A binder for this site on the HicB-like antitoxin of toxin-antitoxin system domain-containing protein faced a mixed chemical problem: covering methionine, valine and tryptophan side chains while accommodating the polar and charged groups around them. All structures and outcomes described here were computed, with each verdict on binding drawn from a prediction rather than a measurement.

Target: MRFKVVIIYDPEYDGYVVDVPELVGCMSQGKTIDEALENIKDAIRGWIEVEKKHGRFDIFEEKEVFLGEVTV

Starting antibody Fv: VH: EVQLVQSGAEVKKPGESLKISCKGSGYDFPDYSIGWVRQMPGKGLEWMGMILLFANIIRYSPSFQGQVTISADKSITTAYLQWSSLKASDTAMYYCARLERYRKTLYYDPWGQGTLVTVSS VL: DIVMTQTPLSSPVTLGQPASISCRSSQSLLHLNGNTYLSWLQQRPGQPPRLLIYKVSNRFSGVPDRFSGSGAGTDFTLKISRVEAEDVGVYYCMQQSPIPYTFGGGTKVEIK

Numbering runs sequentially along each chain. Antibody residues are marked heavy or light, and unmarked residues are the target's. Each candidate was made from and compared with the reference, the best design up to that point.

The first candidate, heavy I57->L/light H31->Y/light Y37->F, left predicted binding about the same. In CDR-H2, heavy L57 still touched S28 but lost N39. In CDR-L1, light Y31 added a hydrogen bond to D19, and light F37 stayed against V24. Gains and losses may have cancelled, and the starting design remained the reference.

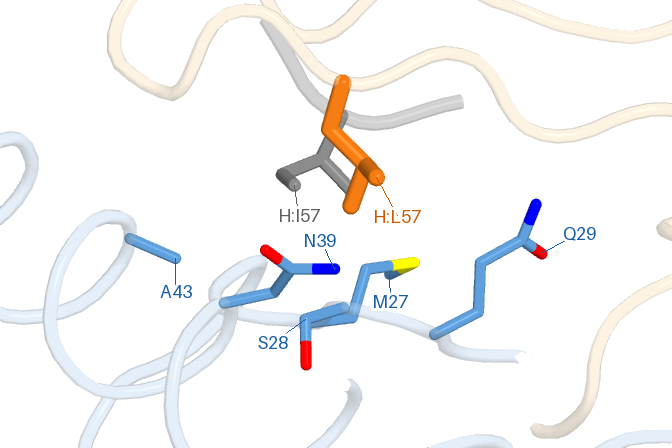
Heavy I57->L near S28 and N39, with the old side chain gray, the new one orange and target residues blue. The close-ups each come from a single predicted structure, whose polar contacts are dashed; the description keeps to bonds found in a majority of the models.

Heavy M50->L/heavy I57->Q was predicted to stabilize the complex and became the reference. Heavy L50 preserved the nonpolar contact with M27, while heavy Q57 lay against N39 and A43 instead of S28 and N39. The backbone of heavy Y60 also gained a hydrogen bond to Q29. Glutamine may have suited this partly polar patch, though either mutation could have been responsible.

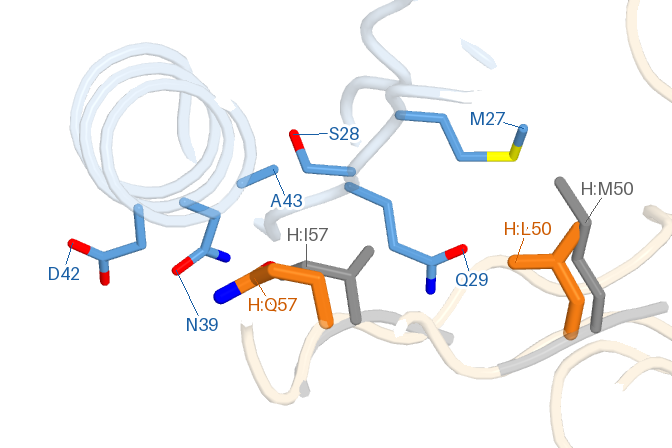
Heavy M50->L/heavy I57->Q beside target M27, N39 and A43.

Heavy F54->T/heavy R101->F/light Y37->K was predicted to diminish binding sharply. No reliable pose emerged, leaving only the old contacts as clues. Heavy F54 had covered helix residues G46, W47 and V50, heavy R101 had formed a salt bridge with E51, and light Y37 had rested on V24. Lost aromatic packing, a lost ion pair or a new charge beside valine could each have hurt.

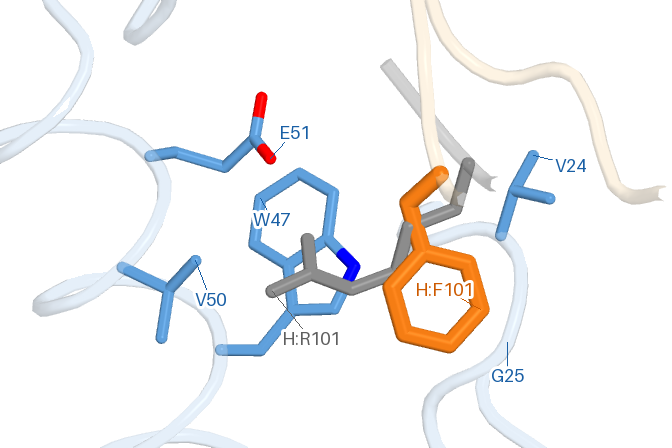
Heavy R101->F with target W47, V50 and E51.

Light I99->L, in CDR-L3, was predicted to boost binding and was carried forward. Isoleucine had touched M27, whereas leucine reached D19 as well. Since the two are isomers, the gain probably came from branching that better fitted the target's strands.

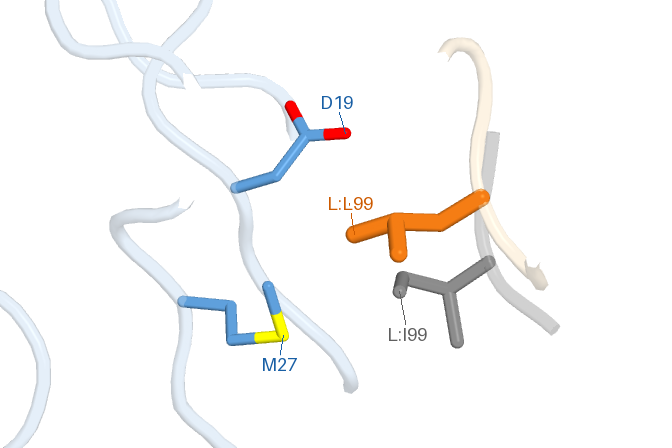
Light I99->L beside target D19 and M27.

Heavy D31->Q, in CDR-H1, was predicted to destabilize the complex severely. The aspartate had touched V50, formed a salt bridge with K53 and hydrogen-bonded to H54. The variant could not be placed with confidence, which suggested that a longer, neutral amide was a poor substitute for that carboxylate.

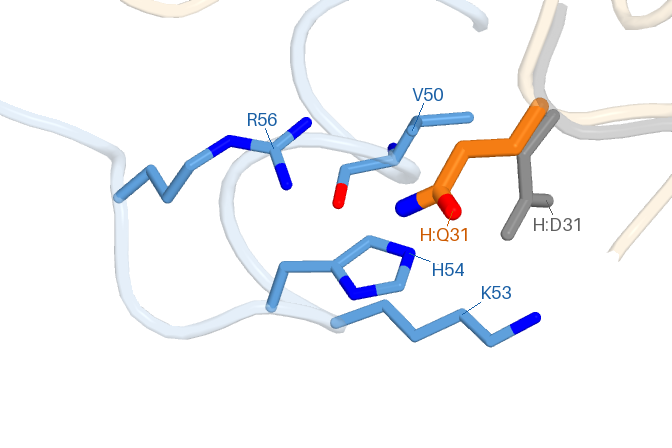
Heavy D31->Q, laid onto the earlier design's pose, near target K53 and H54.

With heavy Q57->T/heavy R101->M, predicted binding diminished. Heavy T57 hydrogen-bonded to the M27 backbone and kept N39, but gave up S28 and A43. In CDR-H3, heavy M101 settled on G25, without the arginine's W47 contact or E51 salt bridge. The losses may have outweighed the gains, and the pair was set aside.

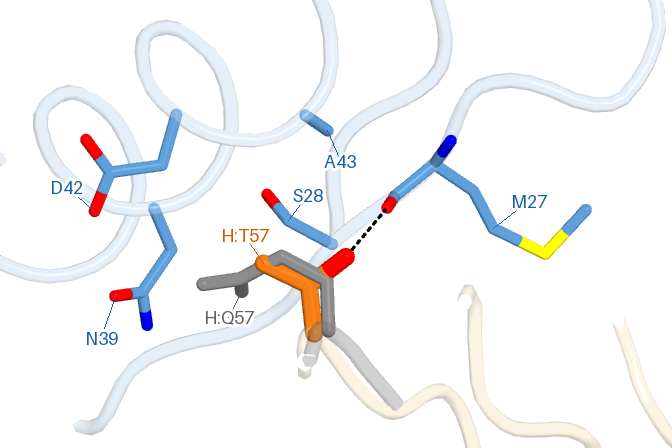
Heavy Q57->T among target M27, S28, N39 and A43.

Heavy I58->L/heavy L99->E/heavy L106->H was predicted to destabilize the complex greatly, and no dependable pose was found. Heavy I58 had only grazed S28 and Q29, heavy L99 had made no lasting target contact, and heavy L106 had leaned on V24. The polar replacements might have disturbed that hydrophobic contact or the shape of CDR-H3.

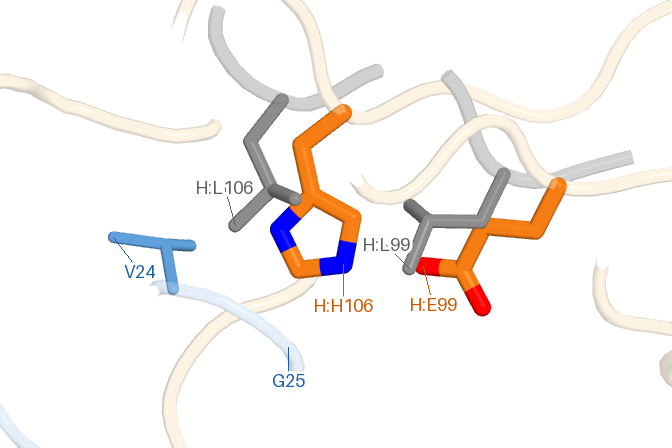
Heavy L99->E/heavy L106->H with target V24 and G25.

Heavy Q57->I/heavy Y102->T was predicted to diminish binding, so the reference stood. Isoleucine retained S28 and N39 but not A43, while heavy T102 touched R56 as the tyrosine had. Several neighbors gained packing, so the contacts did not clearly explain the decline.

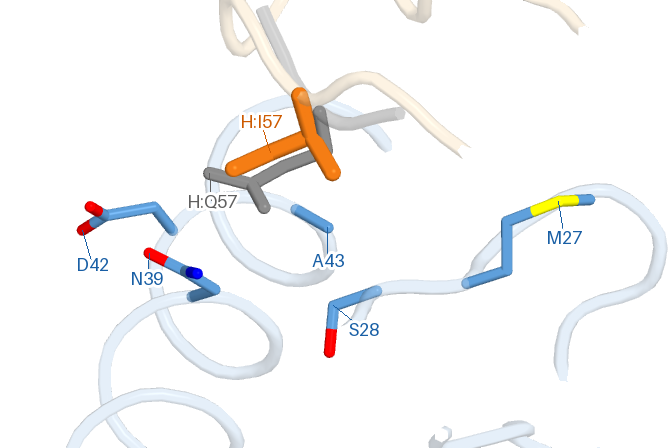
Heavy Q57->I near target S28, N39 and A43.

Heavy R101->M/heavy Y102->V/light P100->T was predicted to boost binding and became the reference. Methionine again traded W47 and E51 for G25, removing a positive charge near R56. Heavy V102 stayed against R56, and light T100, like the proline, had no steady target contact. Elsewhere, heavy R59 gained a salt bridge to D10 and a hydrogen bond to Q29. Because heavy M101 had also appeared in a losing candidate, relief of repulsion seemed insufficient as an explanation.

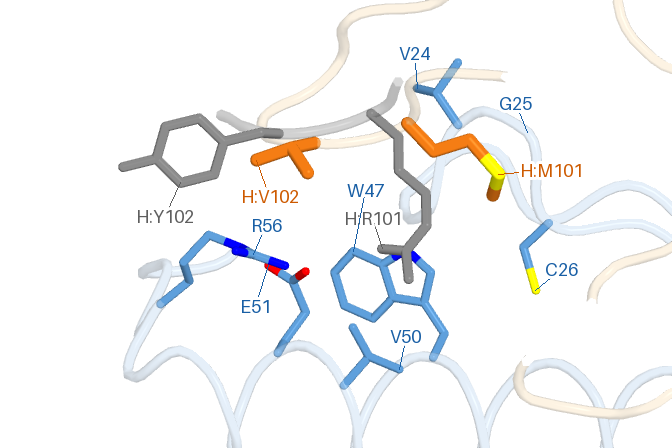
Heavy R101->M/heavy Y102->V with target G25, W47, E51 and R56.

Heavy L52->D/light P98->N/light L99->W was predicted to destabilize the complex. Light L99 had by now nestled against I8, V17, V18 and D19. Tryptophan kept only V17 of these, although it reached M27 and hydrogen-bonded to D10. Light N98 lost the proline's contact with D19, and heavy D52 brought a charge near M27. A poorer fit against the strands plausibly outweighed the new hydrogen bonding.

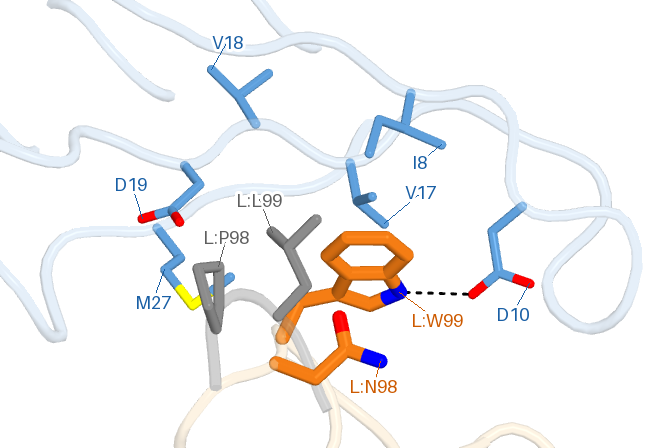
Light P98->N/light L99->W near target D10, V17, D19 and M27.

Heavy Q57->T/light N33->Y made no appreciable difference to predicted binding and was not kept. Threonine exchanged N39 for S28 while retaining A43. Light Y33 lay on P21 and E22, along a loop the asparagine had only brushed, but heavy K104 lost its contact with V24, perhaps offsetting that gain.

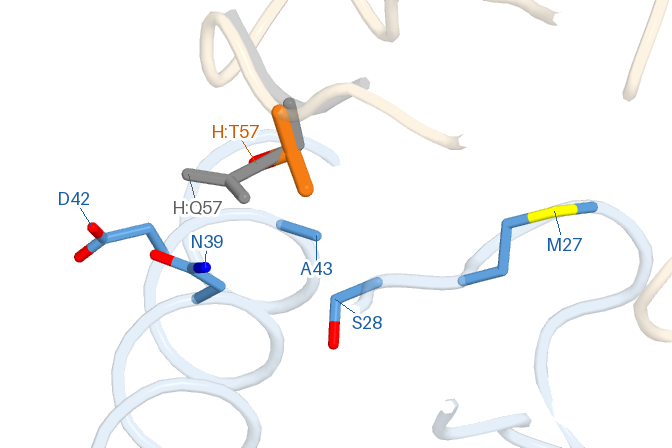
Heavy Q57->T beside target S28, N39 and A43.

On its own, heavy K104->V was predicted to diminish binding. This CDR-H3 lysine had rested against V24, which valine hardly reached. The long hydrocarbon stem of lysine probably supplied packing that a shorter side chain could not, despite being more hydrophobic.

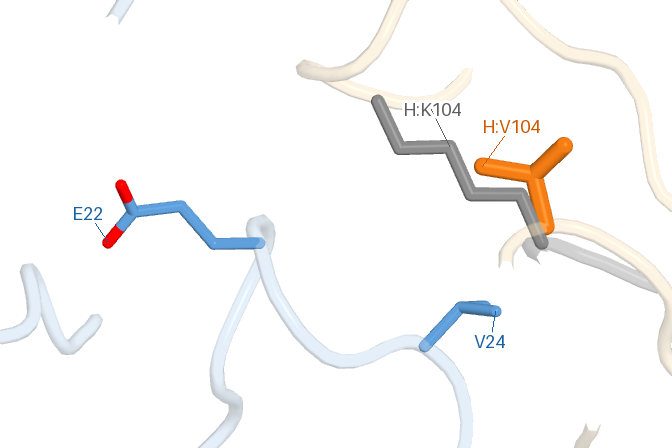
Heavy K104->V near target E22 and V24.

Heavy Q57->L/light Y37->F was predicted to destabilize the complex. Heavy L57 still met N39 and A43, and light F37 still met V24, so the contacts offered no clear cause. Both mutations removed polar groups, which may have mattered at partly exposed positions.

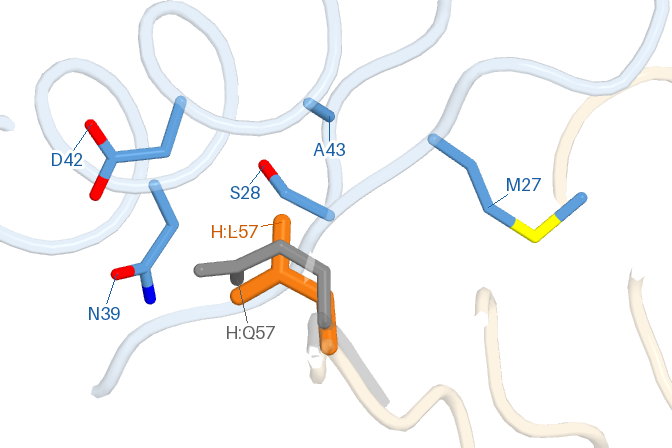
Heavy Q57->L with target N39 and A43.

For heavy F54->R/heavy R103->Y, predicted binding diminished steeply. Heavy R54 stayed on the helix at G46, E49 and V50, but lost W47 and placed a positive charge near K53. Heavy Y103 only skimmed R56, and heavy R59 lost its bonds to D10 and Q29. Exchanging aromatic packing for repulsion was a likely contributor.

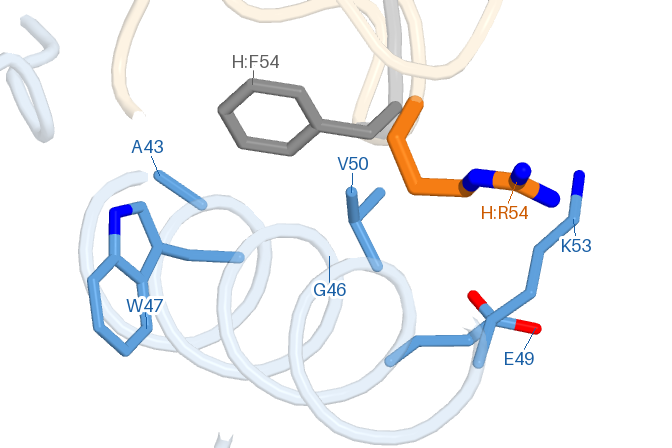
Heavy F54->R near target G46, W47, V50 and K53.

Light Y101->F, in CDR-L3, was predicted to destabilize the complex strongly. The ring remained on M27, yet heavy R59 lost its salt bridge to D10 and heavy K104 slipped off V24. Only a hydroxyl had been removed, so it may have helped organize neighboring loops, although no target hydrogen bond explained its importance.

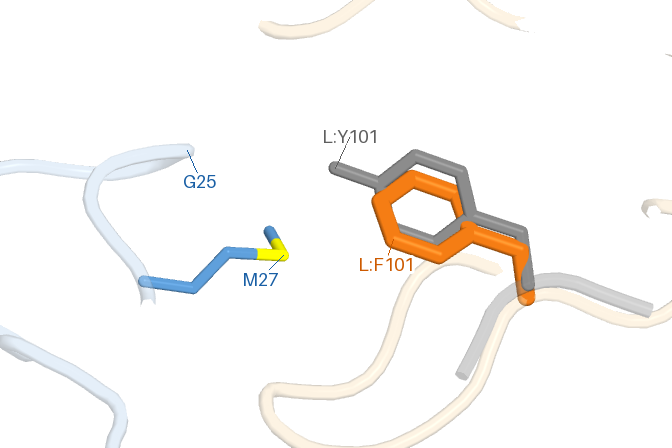
Light Y101->F beside target G25 and M27.

Heavy M101->Y/heavy V102->D was predicted to diminish binding. Tyrosine reached W47 in place of G25, while aspartate made only glancing contact with R56 and formed no salt bridge. Heavy R59 and heavy K104 again lost D10 and V24, respectively. An opposite charge nearby was apparently not enough without suitable geometry.

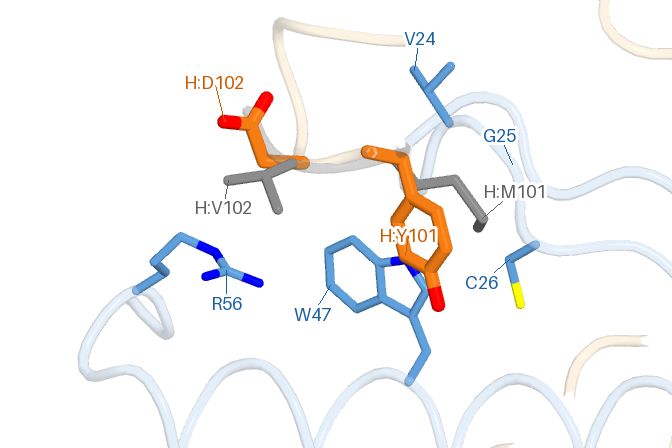
Heavy M101->Y/heavy V102->D with target G25, W47 and R56.

Heavy Q57->T/light Q96->L was predicted to stabilize the complex and became the reference. Threonine again lay on S28 and A43, while light position 96 had no steady target contact before or after. Since heavy T57 had not brought a gain in earlier combinations, an indirect effect of light L96 on CDR-L3 was possible but unproven. The salt bridge from heavy R59 to D10 disappeared here too, so its loss alone was unlikely to explain the earlier setbacks.

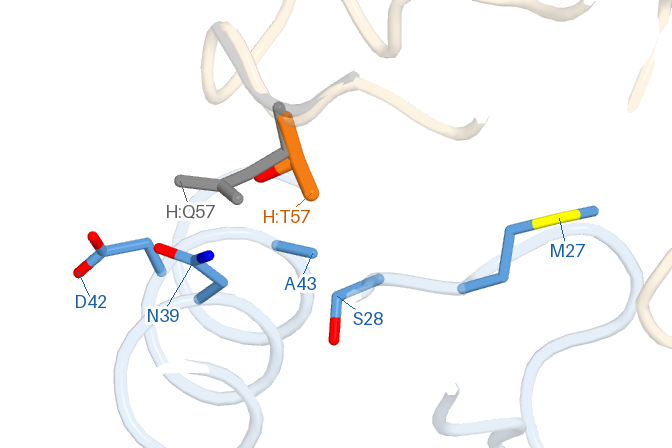
Heavy Q57->T near target S28, N39 and A43.

This candidate was the best overall, predicted to bind far better than the starting design, though its modelled interface was only moderately confident. It carried heavy M50->L/I57->T/R101->M/Y102->V and light Q96->L/I99->L/P100->T.

Final design: VH: EVQLVQSGAEVKKPGESLKISCKGSGYDFPDYSIGWVRQMPGKGLEWMGLILLFANTIRYSPSFQGQVTISADKSITTAYLQWSSLKASDTAMYYCARLEMVRKTLYYDPWGQGTLVTVSS VL: DIVMTQTPLSSPVTLGQPASISCRSSQSLLHLNGNTYLSWLQQRPGQPPRLLIYKVSNRFSGVPDRFSGSGAGTDFTLKISRVEAEDVGVYYCMQLSPLTYTFGGGTKVEIK

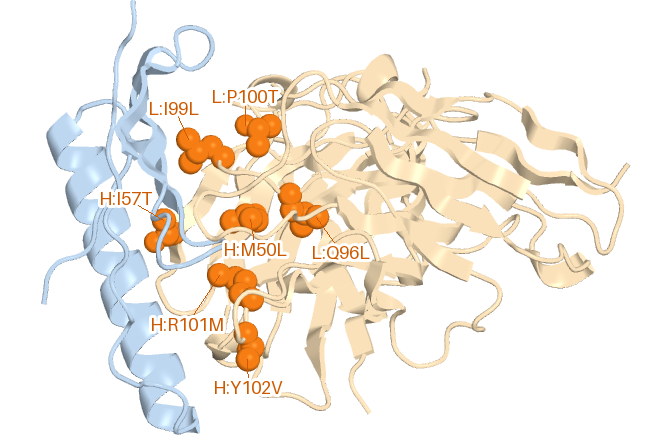
The final complex, with the target pale blue, the antibody pale orange and side chains that differ from the start as orange spheres.

Along the target's helix, the predictions favored aspartate at heavy 31, pairing with K53 alongside heavy D28, and an aromatic ring at heavy 54 over G46, W47 and V50. On the strands, they favored leucine at light 99 and tyrosine, hydroxyl included, at light 101, which met M27 together with heavy L50 and heavy R59. At V24, they favored the reach of heavy K104, accompanied by heavy L106 and light Y37. Threonine or glutamine at heavy 57 and aliphatic side chains at heavy 101 and 102 fared well only in certain combinations, making them less certain choices.

The predictions argued against neutralizing heavy D31, shortening heavy K104 or stripping the hydroxyl from light Y101. More tentatively, they disfavored positive charge beside K53, a bulky ring at light 99 and polar replacements for the residues covering V24.